Researcher: The target is an L,D-transpeptidase from a Clostridia bacterium: MSRVVIQLSKAQLRIEKEDGTSLVFPVGVGRPDSPTRTGTFEIIGKETGVKRSAGTRTIYISMYGKICGIFGTAQARAVGRPTTRGCIAMLNKDIEVIYDMVDVGDMVEIIP

The starting nanobody, numbered sequentially, is: EVQLVESGGGLVQAGGSLRLSCVASGIITDGDIMAWYRQPPGNERDWVATIFEDFTFYADSVKGRFTVSRDNAKNTLYLQMNSLEPEDTATYYCWDFNRKIWGQGTLVTVSS

In silico complex, binder last:
Amino acid sequence: MSRVVIQLSKAQLRIEKEDGTSLVFPVGVGRPDSPTRTGTFEIIGKETGVKRSAGTRTIYISMYGKICGIFGTAQARAVGRPTTRGCIAMLNKDIEVIYDMVDVGDMVEIIP
Amino acid sequence: EVQLVESGGGLVQAGGSLRLSCVASGIITDGDIMAWYRQPPGNERDWVATIFEDFTFYADSVKGRFTVSRDNAKNTLYLQMNSLEPEDTATYYCWDFNRKIWGQGTLVTVSS
Repeated sequence: MSRVVIQLSKAQLRIEKEDGTSLVFPVGVGRPDSPTRTGTFEIIGKETGVKRSAGTRTIYISMYGKICGIFGTAQARAVGRPTTRGCIAMLNKDIEVIYDMVDVGDMVEIIP
Repeated sequence: EVQLVESGGGLVQAGGSLRLSCVASGIITDGDIMAWYRQPPGNERDWVATIFEDFTFYADSVKGRFTVSRDNAKNTLYLQMNSLEPEDTATYYCWDFNRKIWGQGTLVTVSS
């Protein structure tokens, strides 16, 4: 389906469609003292209406035996920089776009 | 080497309940990421639910009606399906994310 690449150095998520077009979104990545791990990870779940935050969507990935996520946020200052404890933050409007583009079992690649 | 065998499928009236089992021929633990998928007639295989440790995730279409669980002592994954609708008609498969293996499937038919 779609290919997701998160580049930590740019604090960006790129999602590439099968037709070769791509979309790029700013993301919050892990702080230097709690960095986001690199590698290729599977999506194991997705949810709408996340209760623990102002987020509208969460995409769950398995990351070295732990659950991490790409989660929605209403806070613009949370994206485009290293603001998280290791998971990935996206603006709600942005995650709502990619949520419909990915399926459980798809891969997410995280690179430096 | 590990095999997954689903059972418990059958014909049920709309509004009814059914419990599916997936028995593994090897040891499964909380560290294994296990899922249920379903393939409606003439359609692609769709994700239904995932269980990993104490975390469970559900497709929006089944949330509140289906419950995934497991009994590690019996090496068995369960799917409790309540308030069944004709749209739930499908062959149900269990999936092991870690071992990358599918079961053979069990057919569920929901009549109106």

Modeller: All structures and binding outcomes here are computer predictions, not measurements.

Researcher: Are Phe52Thr in the binder's CDR2 and Phe97Trp in CDR3 replacements I'd regret ordering?

Modeller: Probably; predicted binding gets far worse. Phe52 rests against target Gly65 and Ile67, and Phe97 against target Glu42, Ile44 and Val104. The variant has no reliable placement. Tryptophan may be too bulky, but either replacement could be responsible.

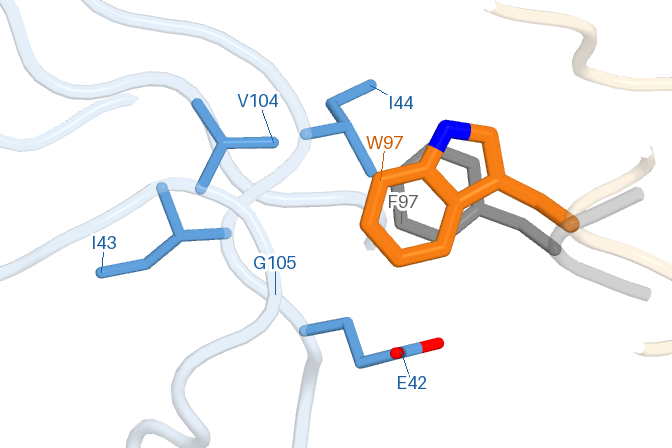
Phe97Trp near target Glu42, Ile44 and Val104, with the old side chain gray, the new orange and target residues blue. The close-ups each come from a single predicted structure, whose polar contacts are dashed; only those that persist from model to model count as bonds in the text.

Researcher: Are Tyr58His in CDR2 and Lys100Arg in CDR3 expected to enhance or reduce affinity?

Modeller: They're expected to enhance it, and this becomes the incumbent. Either residue at 58 only grazes target Lys46. Arginine keeps the salt bridge to target Glu42, and its broad charged tip suits a carboxylate. In the framework, Asp60 gains hydrogen bonds to target Tyr99 and the Thr48 backbone, which Lys63 also reaches, while Tyr37 loses its bond to the target's Val104 backbone. Neither replacement can take sole credit.

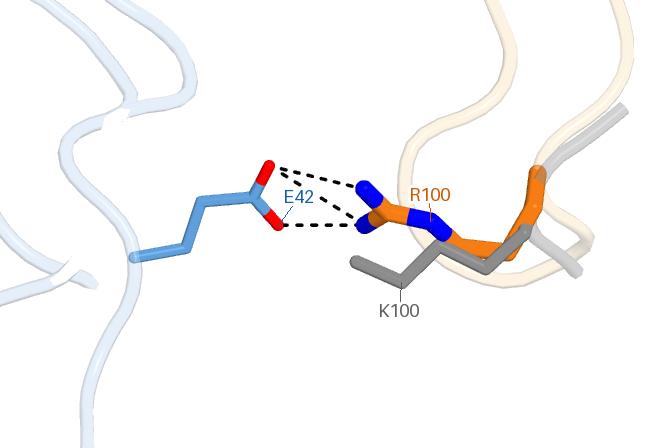
Lys100Arg beside target Glu42.

Researcher: Does the variant with Phe55Met in CDR2 and Phe97Tyr bind less well than the incumbent?

Modeller: Yes, far less well by prediction, with no trustworthy pose. Methionine removes the ring lying on target Ile67, and tyrosine brings a hydroxyl toward the greasy target Ile44 and Val104. Either could be costly.

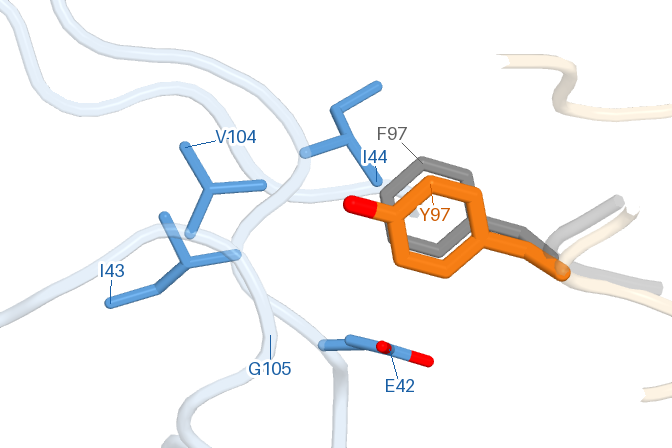
Phe97Tyr near target Glu42, Ile44 and Val104.

Researcher: If Ile33Val in CDR1 and Thr50Arg in CDR2 were made, would binding suffer?

Modeller: Yes, predicted binding would suffer badly, and no dependable pose emerges. Both original residues touch target Ile44, and Thr50 also hydrogen-bonds to its backbone. A long, charged arginine probably fits poorly there, while valine has less reach.

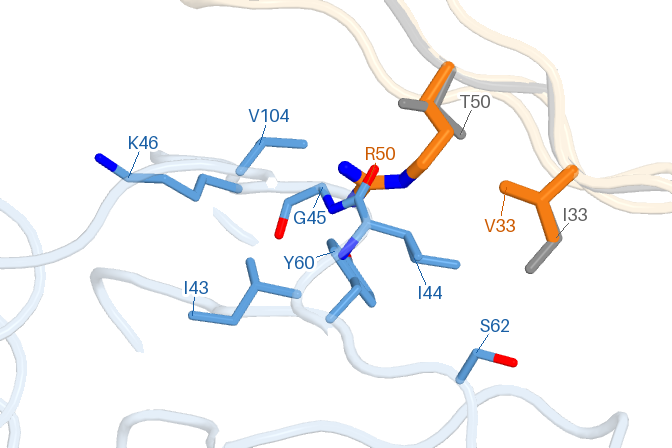
Thr50Arg and Ile33Val laid onto the earlier pose, near target Ile44 and Gly45.

Researcher: Where does Phe55Ile with Arg100Ile stand relative to the incumbent?

Modeller: Far behind in predicted binding, without a credible pose. Isoleucine at 100 cannot form the salt bridge with target Glu42, and at 55 it replaces the flat ring against target Ile67. Both losses may matter.

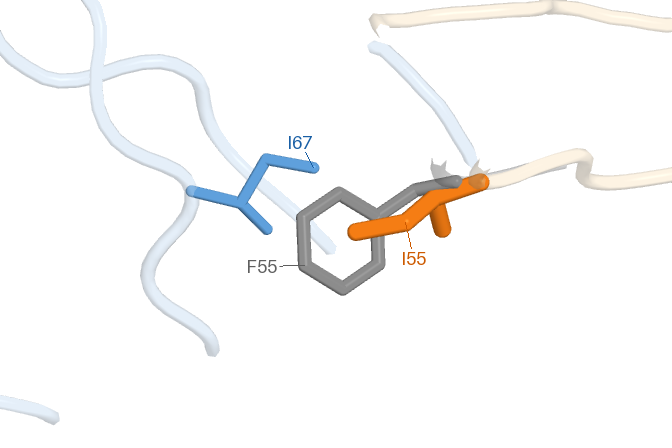
Phe55Ile beside target Ile67.

Researcher: Assess whether Ile33Leu with Phe55Met damages binding.

Modeller: It does; predicted binding suffers greatly. Leu33 still meets target Ile44 and Met55 still meets target Ile67, but binder Phe57 loses contact with both isoleucines. I infer that shape matters here as well as greasiness.

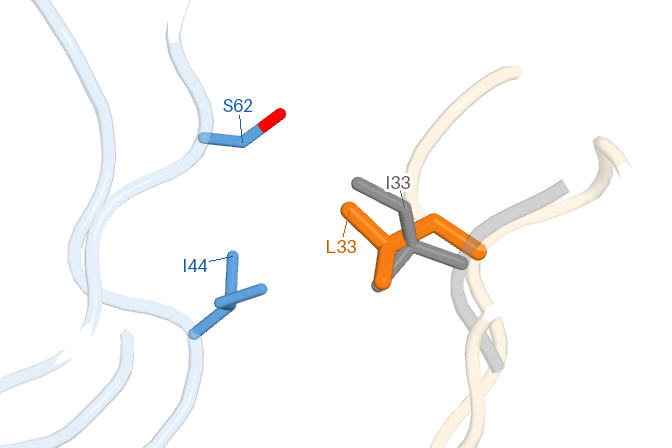
Ile33Leu near target Ile44 and Ser62.

Researcher: Would I regret ordering Phe57Leu in CDR2 with Phe97Met?

Modeller: Probably; modelled binding is far worse. Leu57 keeps target Ile44, Gly45 and Tyr60 but lets go of Ile67. Met97 keeps target Glu42 and Ile44 but misses Val104. Binder Phe55 newly touches target Tyr60, which apparently doesn't compensate.

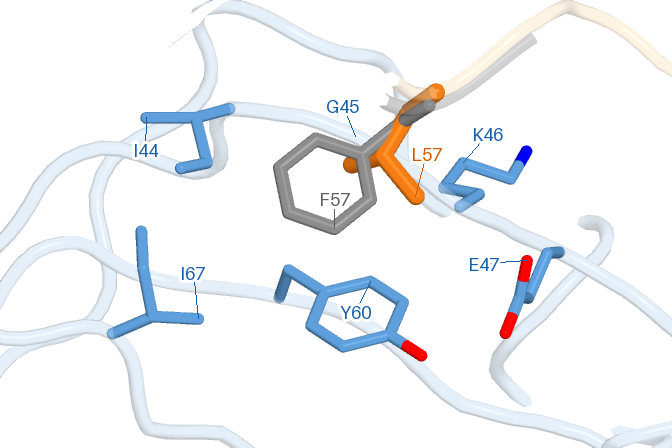
Phe57Leu among target Ile44, Gly45, Tyr60 and Ile67.

Researcher: Should Ile33Glu with Phe57Trp raise or lower affinity?

Modeller: It's expected to lower it sharply, and the pose is uncertain. Glutamate puts a charge where Ile33 meets hydrophobic target Ile44, and tryptophan may crowd the strand residues around target Gly45 and Tyr60.

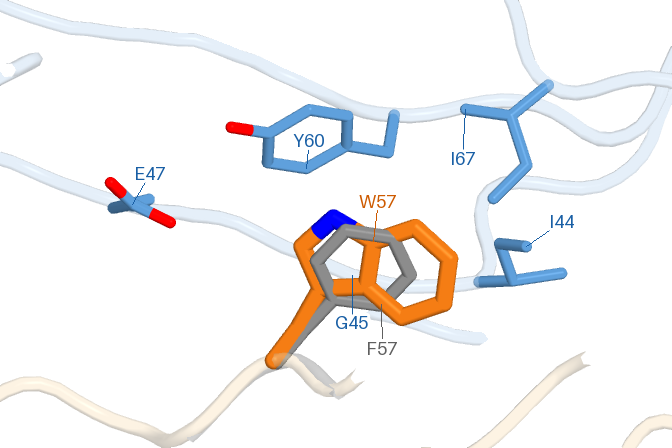
Phe57Trp laid onto the earlier pose, near target Ile44, Gly45 and Tyr60.

Researcher: Does Phe52Thr with Phe57Ile bind less well than the incumbent?

Modeller: No, it's predicted to bind better, and it takes over. Thr52 keeps target Ile67 while giving up Gly65 and Lys66. Ile57 trades target Ile44 and Ile67 for Glu47, retaining Gly45 and Tyr60, and binder Phe55 gains target Tyr60. The smaller side chains may let CDR2 settle more comfortably. Since Thr52 is tolerated here, Trp97 looks the likelier problem in the first round.

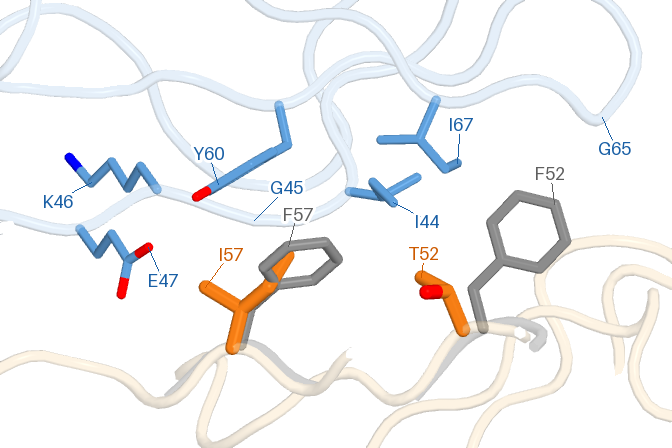
Phe57Ile and Phe52Thr near target Gly45, Glu47, Tyr60 and Ile67.

Researcher: Would binding suffer with Thr29Asp in CDR1 and Ile57Val?

Modeller: No, predicted binding would hold about steady, so the incumbent stays. Neither residue at 29 makes lasting contact. Valine loses target Gly45 but keeps Glu47 and Tyr60, suggesting that isoleucine's extra carbon is dispensable.

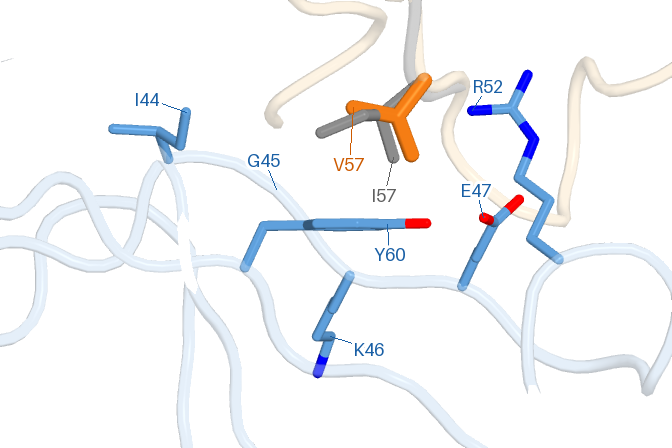
Ile57Val near target Gly45, Glu47 and Tyr60.

Researcher: Where does Ile33Trp with Ile57Tyr stand against the incumbent?

Modeller: Far behind in predicted binding, with no convincing pose. Large rings replace compact side chains against target Ile44 and against target Gly45, Glu47 and Tyr60. Crowding at either site is plausible.

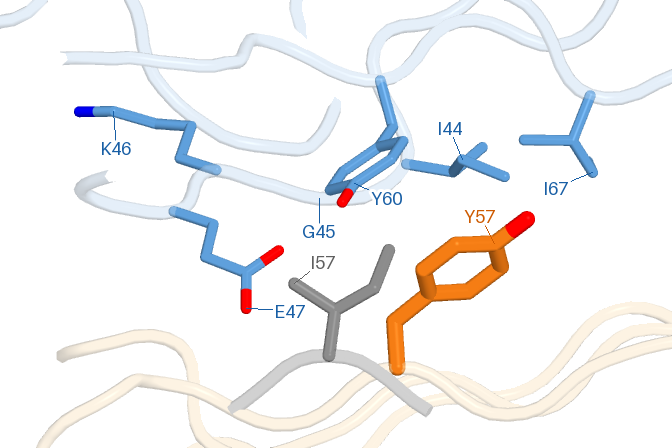
Ile57Tyr near target Gly45, Glu47 and Tyr60.

Researcher: Assess whether Thr52Lys with Ile57Val harms binding.

Modeller: It doesn't; predicted binding improves, making this the incumbent. Lys52 still lies against target Ile67 and adds a hydrogen bond to the backbone of target Gly65, in a loop. Its long hydrocarbon stem and polar tip suit both jobs. Val57 again touches target Glu47 and Tyr60 without Gly45. Because valine made little difference alongside Asp29, lysine probably supplies the gain.

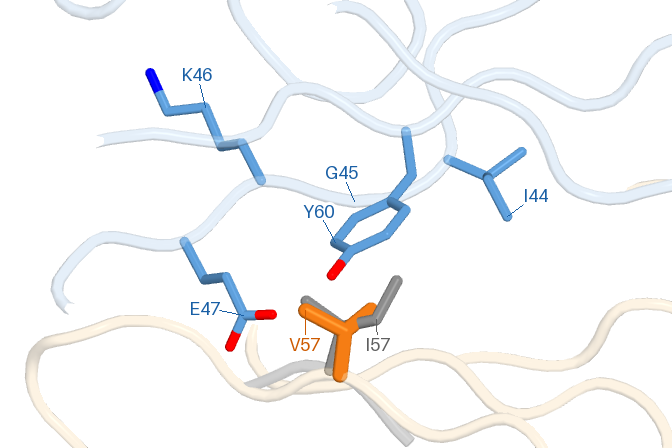
Ile57Val beside target Glu47 and Tyr60.

Researcher: Is Phe55Arg with His58Tyr something I'd regret ordering?

Modeller: Probably; computed binding gets far worse. Phe55 covers target Tyr60 and Ile67, whereas arginine finds no stable partner. Tyr58 loses histidine's faint touch on target Lys46 and Glu47, and binder Val57 leaves target Glu47. A charge seems a poor substitute for that ring.

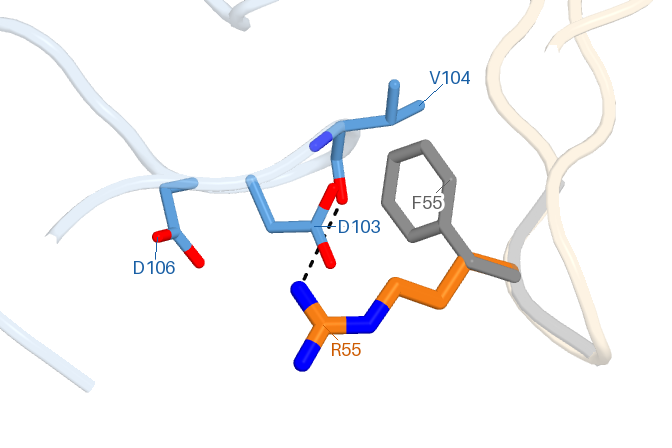
Phe55Arg near target Asp103, Val104 and Asp106, with the old binder laid onto the new pose.

Researcher: Is Val57Ser with His58Tyr expected to be affinity-enhancing or affinity-reducing?

Modeller: It's expected to be reducing. Serine hydrogen-bonds to the backbone of target Lys46 but gives up valine's packing on Glu47 and Tyr60, while Tyr58 only brushes target Lys46. The new bond may not repay the lost packing, though tyrosine could share the blame.

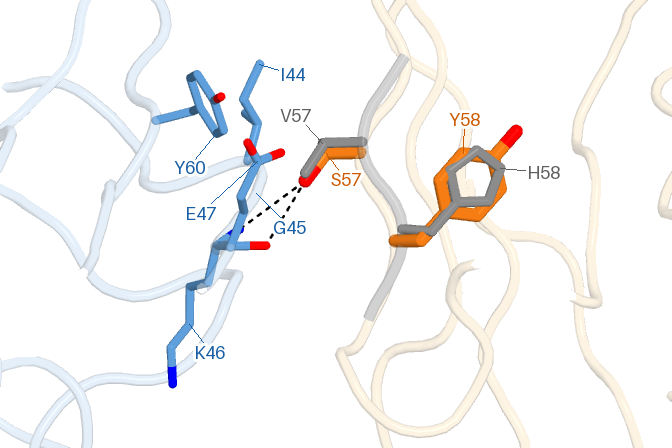
Val57Ser and His58Tyr near target Lys46, Glu47 and Tyr60.

Researcher: Does Phe55Tyr with Phe97Asn bind less well than the incumbent?

Modeller: Yes, far less well by prediction, and it can't be placed reliably. Tyrosine adds a hydroxyl near target Tyr60 and Ile67. Small, polar asparagine removes the hydrophobic cover from target Ile44 and Val104, which I suspect is the greater cost.

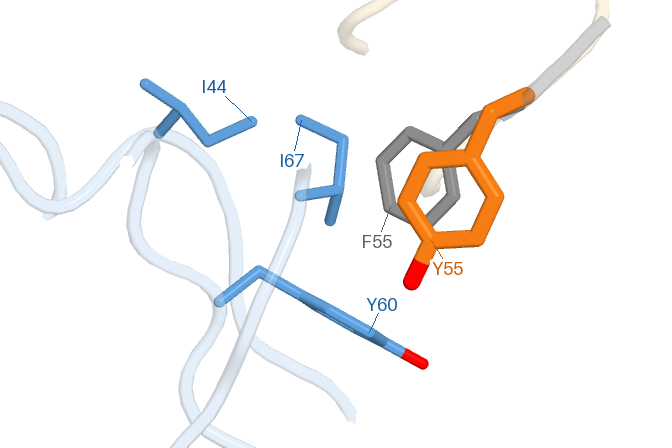
Phe55Tyr laid onto the earlier pose, near target Tyr60 and Ile67.

Researcher: If Phe55Leu and Phe97Trp were made, would binding suffer?

Modeller: Yes, heavily in the prediction, and the binder shifts. Leu55 keeps target Ile67 but loses Tyr60. Trp97 leaves target Glu42 and Ile44 for Val104 and Gly105, hydrogen-bonding to the Val104 backbone. Binder Trp47 moves from target Val104 to Glu47 and Tyr60, Lys52 swaps its Gly65 bond for a salt bridge with target Glu42, and Ile33 loses target Ile44. Uncovering that isoleucine may outweigh the new contacts.

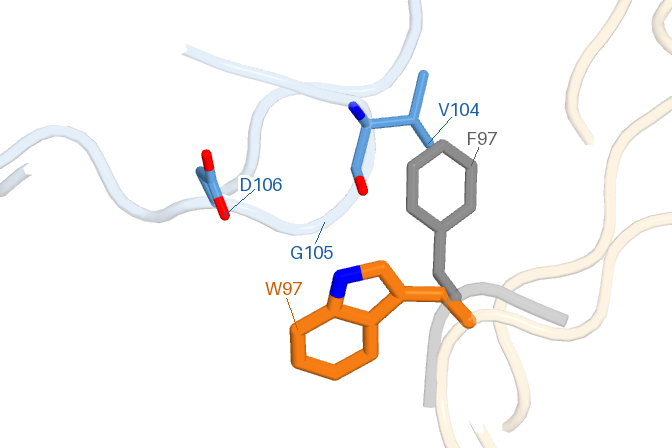
Phe97Trp near target Val104 and Gly105, with the old binder laid onto the new pose.

Researcher: Where does Phe55Glu with Phe97Val stand relative to the incumbent?

Modeller: Far behind in predicted binding, again with a shifted pose. Glu55 hydrogen-bonds to target Ser62 and the Gly65 backbone, keeping Ile67 but losing Tyr60. Val97 reaches only target Val104. Binder Lys52 leaves target Gly65 and Ile67 for Glu42, and Ile33 again loses target Ile44. The added polar contacts apparently cannot replace the packing.

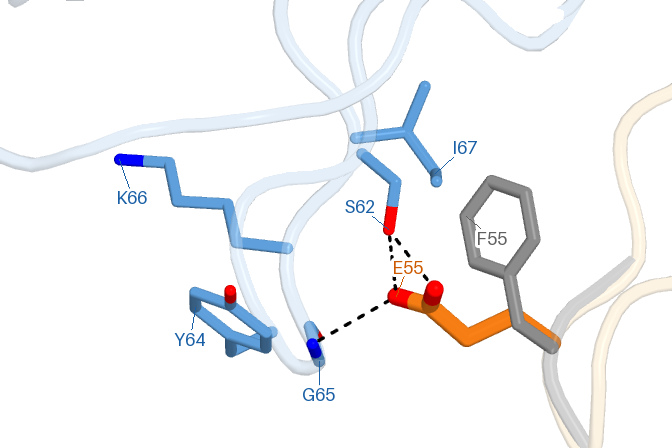
Phe55Glu near target Ser62, Gly65 and Ile67, with the old binder laid onto the new pose.

Researcher: Assess whether Phe55Leu with Val57Phe damages binding.

Modeller: It does; predicted binding falls steeply. Leu55 loses target Tyr60 and scarcely reaches Ile67, while Phe57 touches target Glu47 and Tyr60 as valine does. Binder His58 gains a backbone hydrogen bond to target Glu47, but Lys63 loses its salt bridge to that residue and Trp47 leaves target Lys46. A ring at 57 seems no substitute for one at 55.

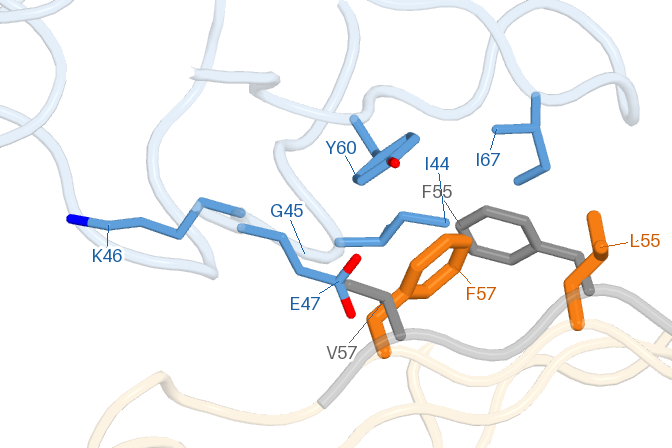
Val57Phe and Phe55Leu near target Glu47, Tyr60 and Ile67.

Researcher: Which design is best overall?

Modeller: The one carrying Phe52Lys, Phe57Val, Tyr58His and Lys100Arg. It has a confidently modelled interface and is predicted to bind far better than the start: EVQLVESGGGLVQAGGSLRLSCVASGIITDGDIMAWYRQPPGNERDWVATIKEDFTVHADSVKGRFTVSRDNAKNTLYLQMNSLEPEDTATYYCWDFNRRIWGQGTLVTVSS

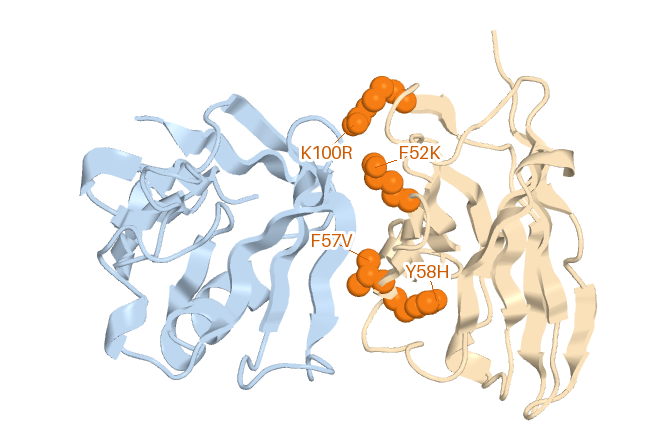
The final complex, with the target pale blue, the binder pale orange and side chains that differ from the start as orange spheres.

Researcher: What does this target want from a binder?

Modeller: The predictions favor close hydrophobic packing on its strands, with polar contacts around it. Binder Ile33, Thr50 and Phe97 cover target Ile44, with Thr50 also bonding to its backbone. Phe97 and framework Trp47 meet target Val104, and Phe55 covers target Tyr60 and Ile67. Compact valine or isoleucine suits binder position 57.

Around that core, they favor Lys52 reaching the target's Gly65 backbone, Arg100 pairing with target Glu42, Lys63 pairing with target Glu47, and Asp60 bonding to target Thr48 and Tyr99. His58 comes along, though its contribution is unclear.

They argue against replacing Ile33, Phe55 or Phe97, even conservatively, and against arginine at 50, large rings at 57, losing the charge at 100, or trading packing for hydrogen bonds. Every round pairs two replacements, so these preferences for single positions remain inferences.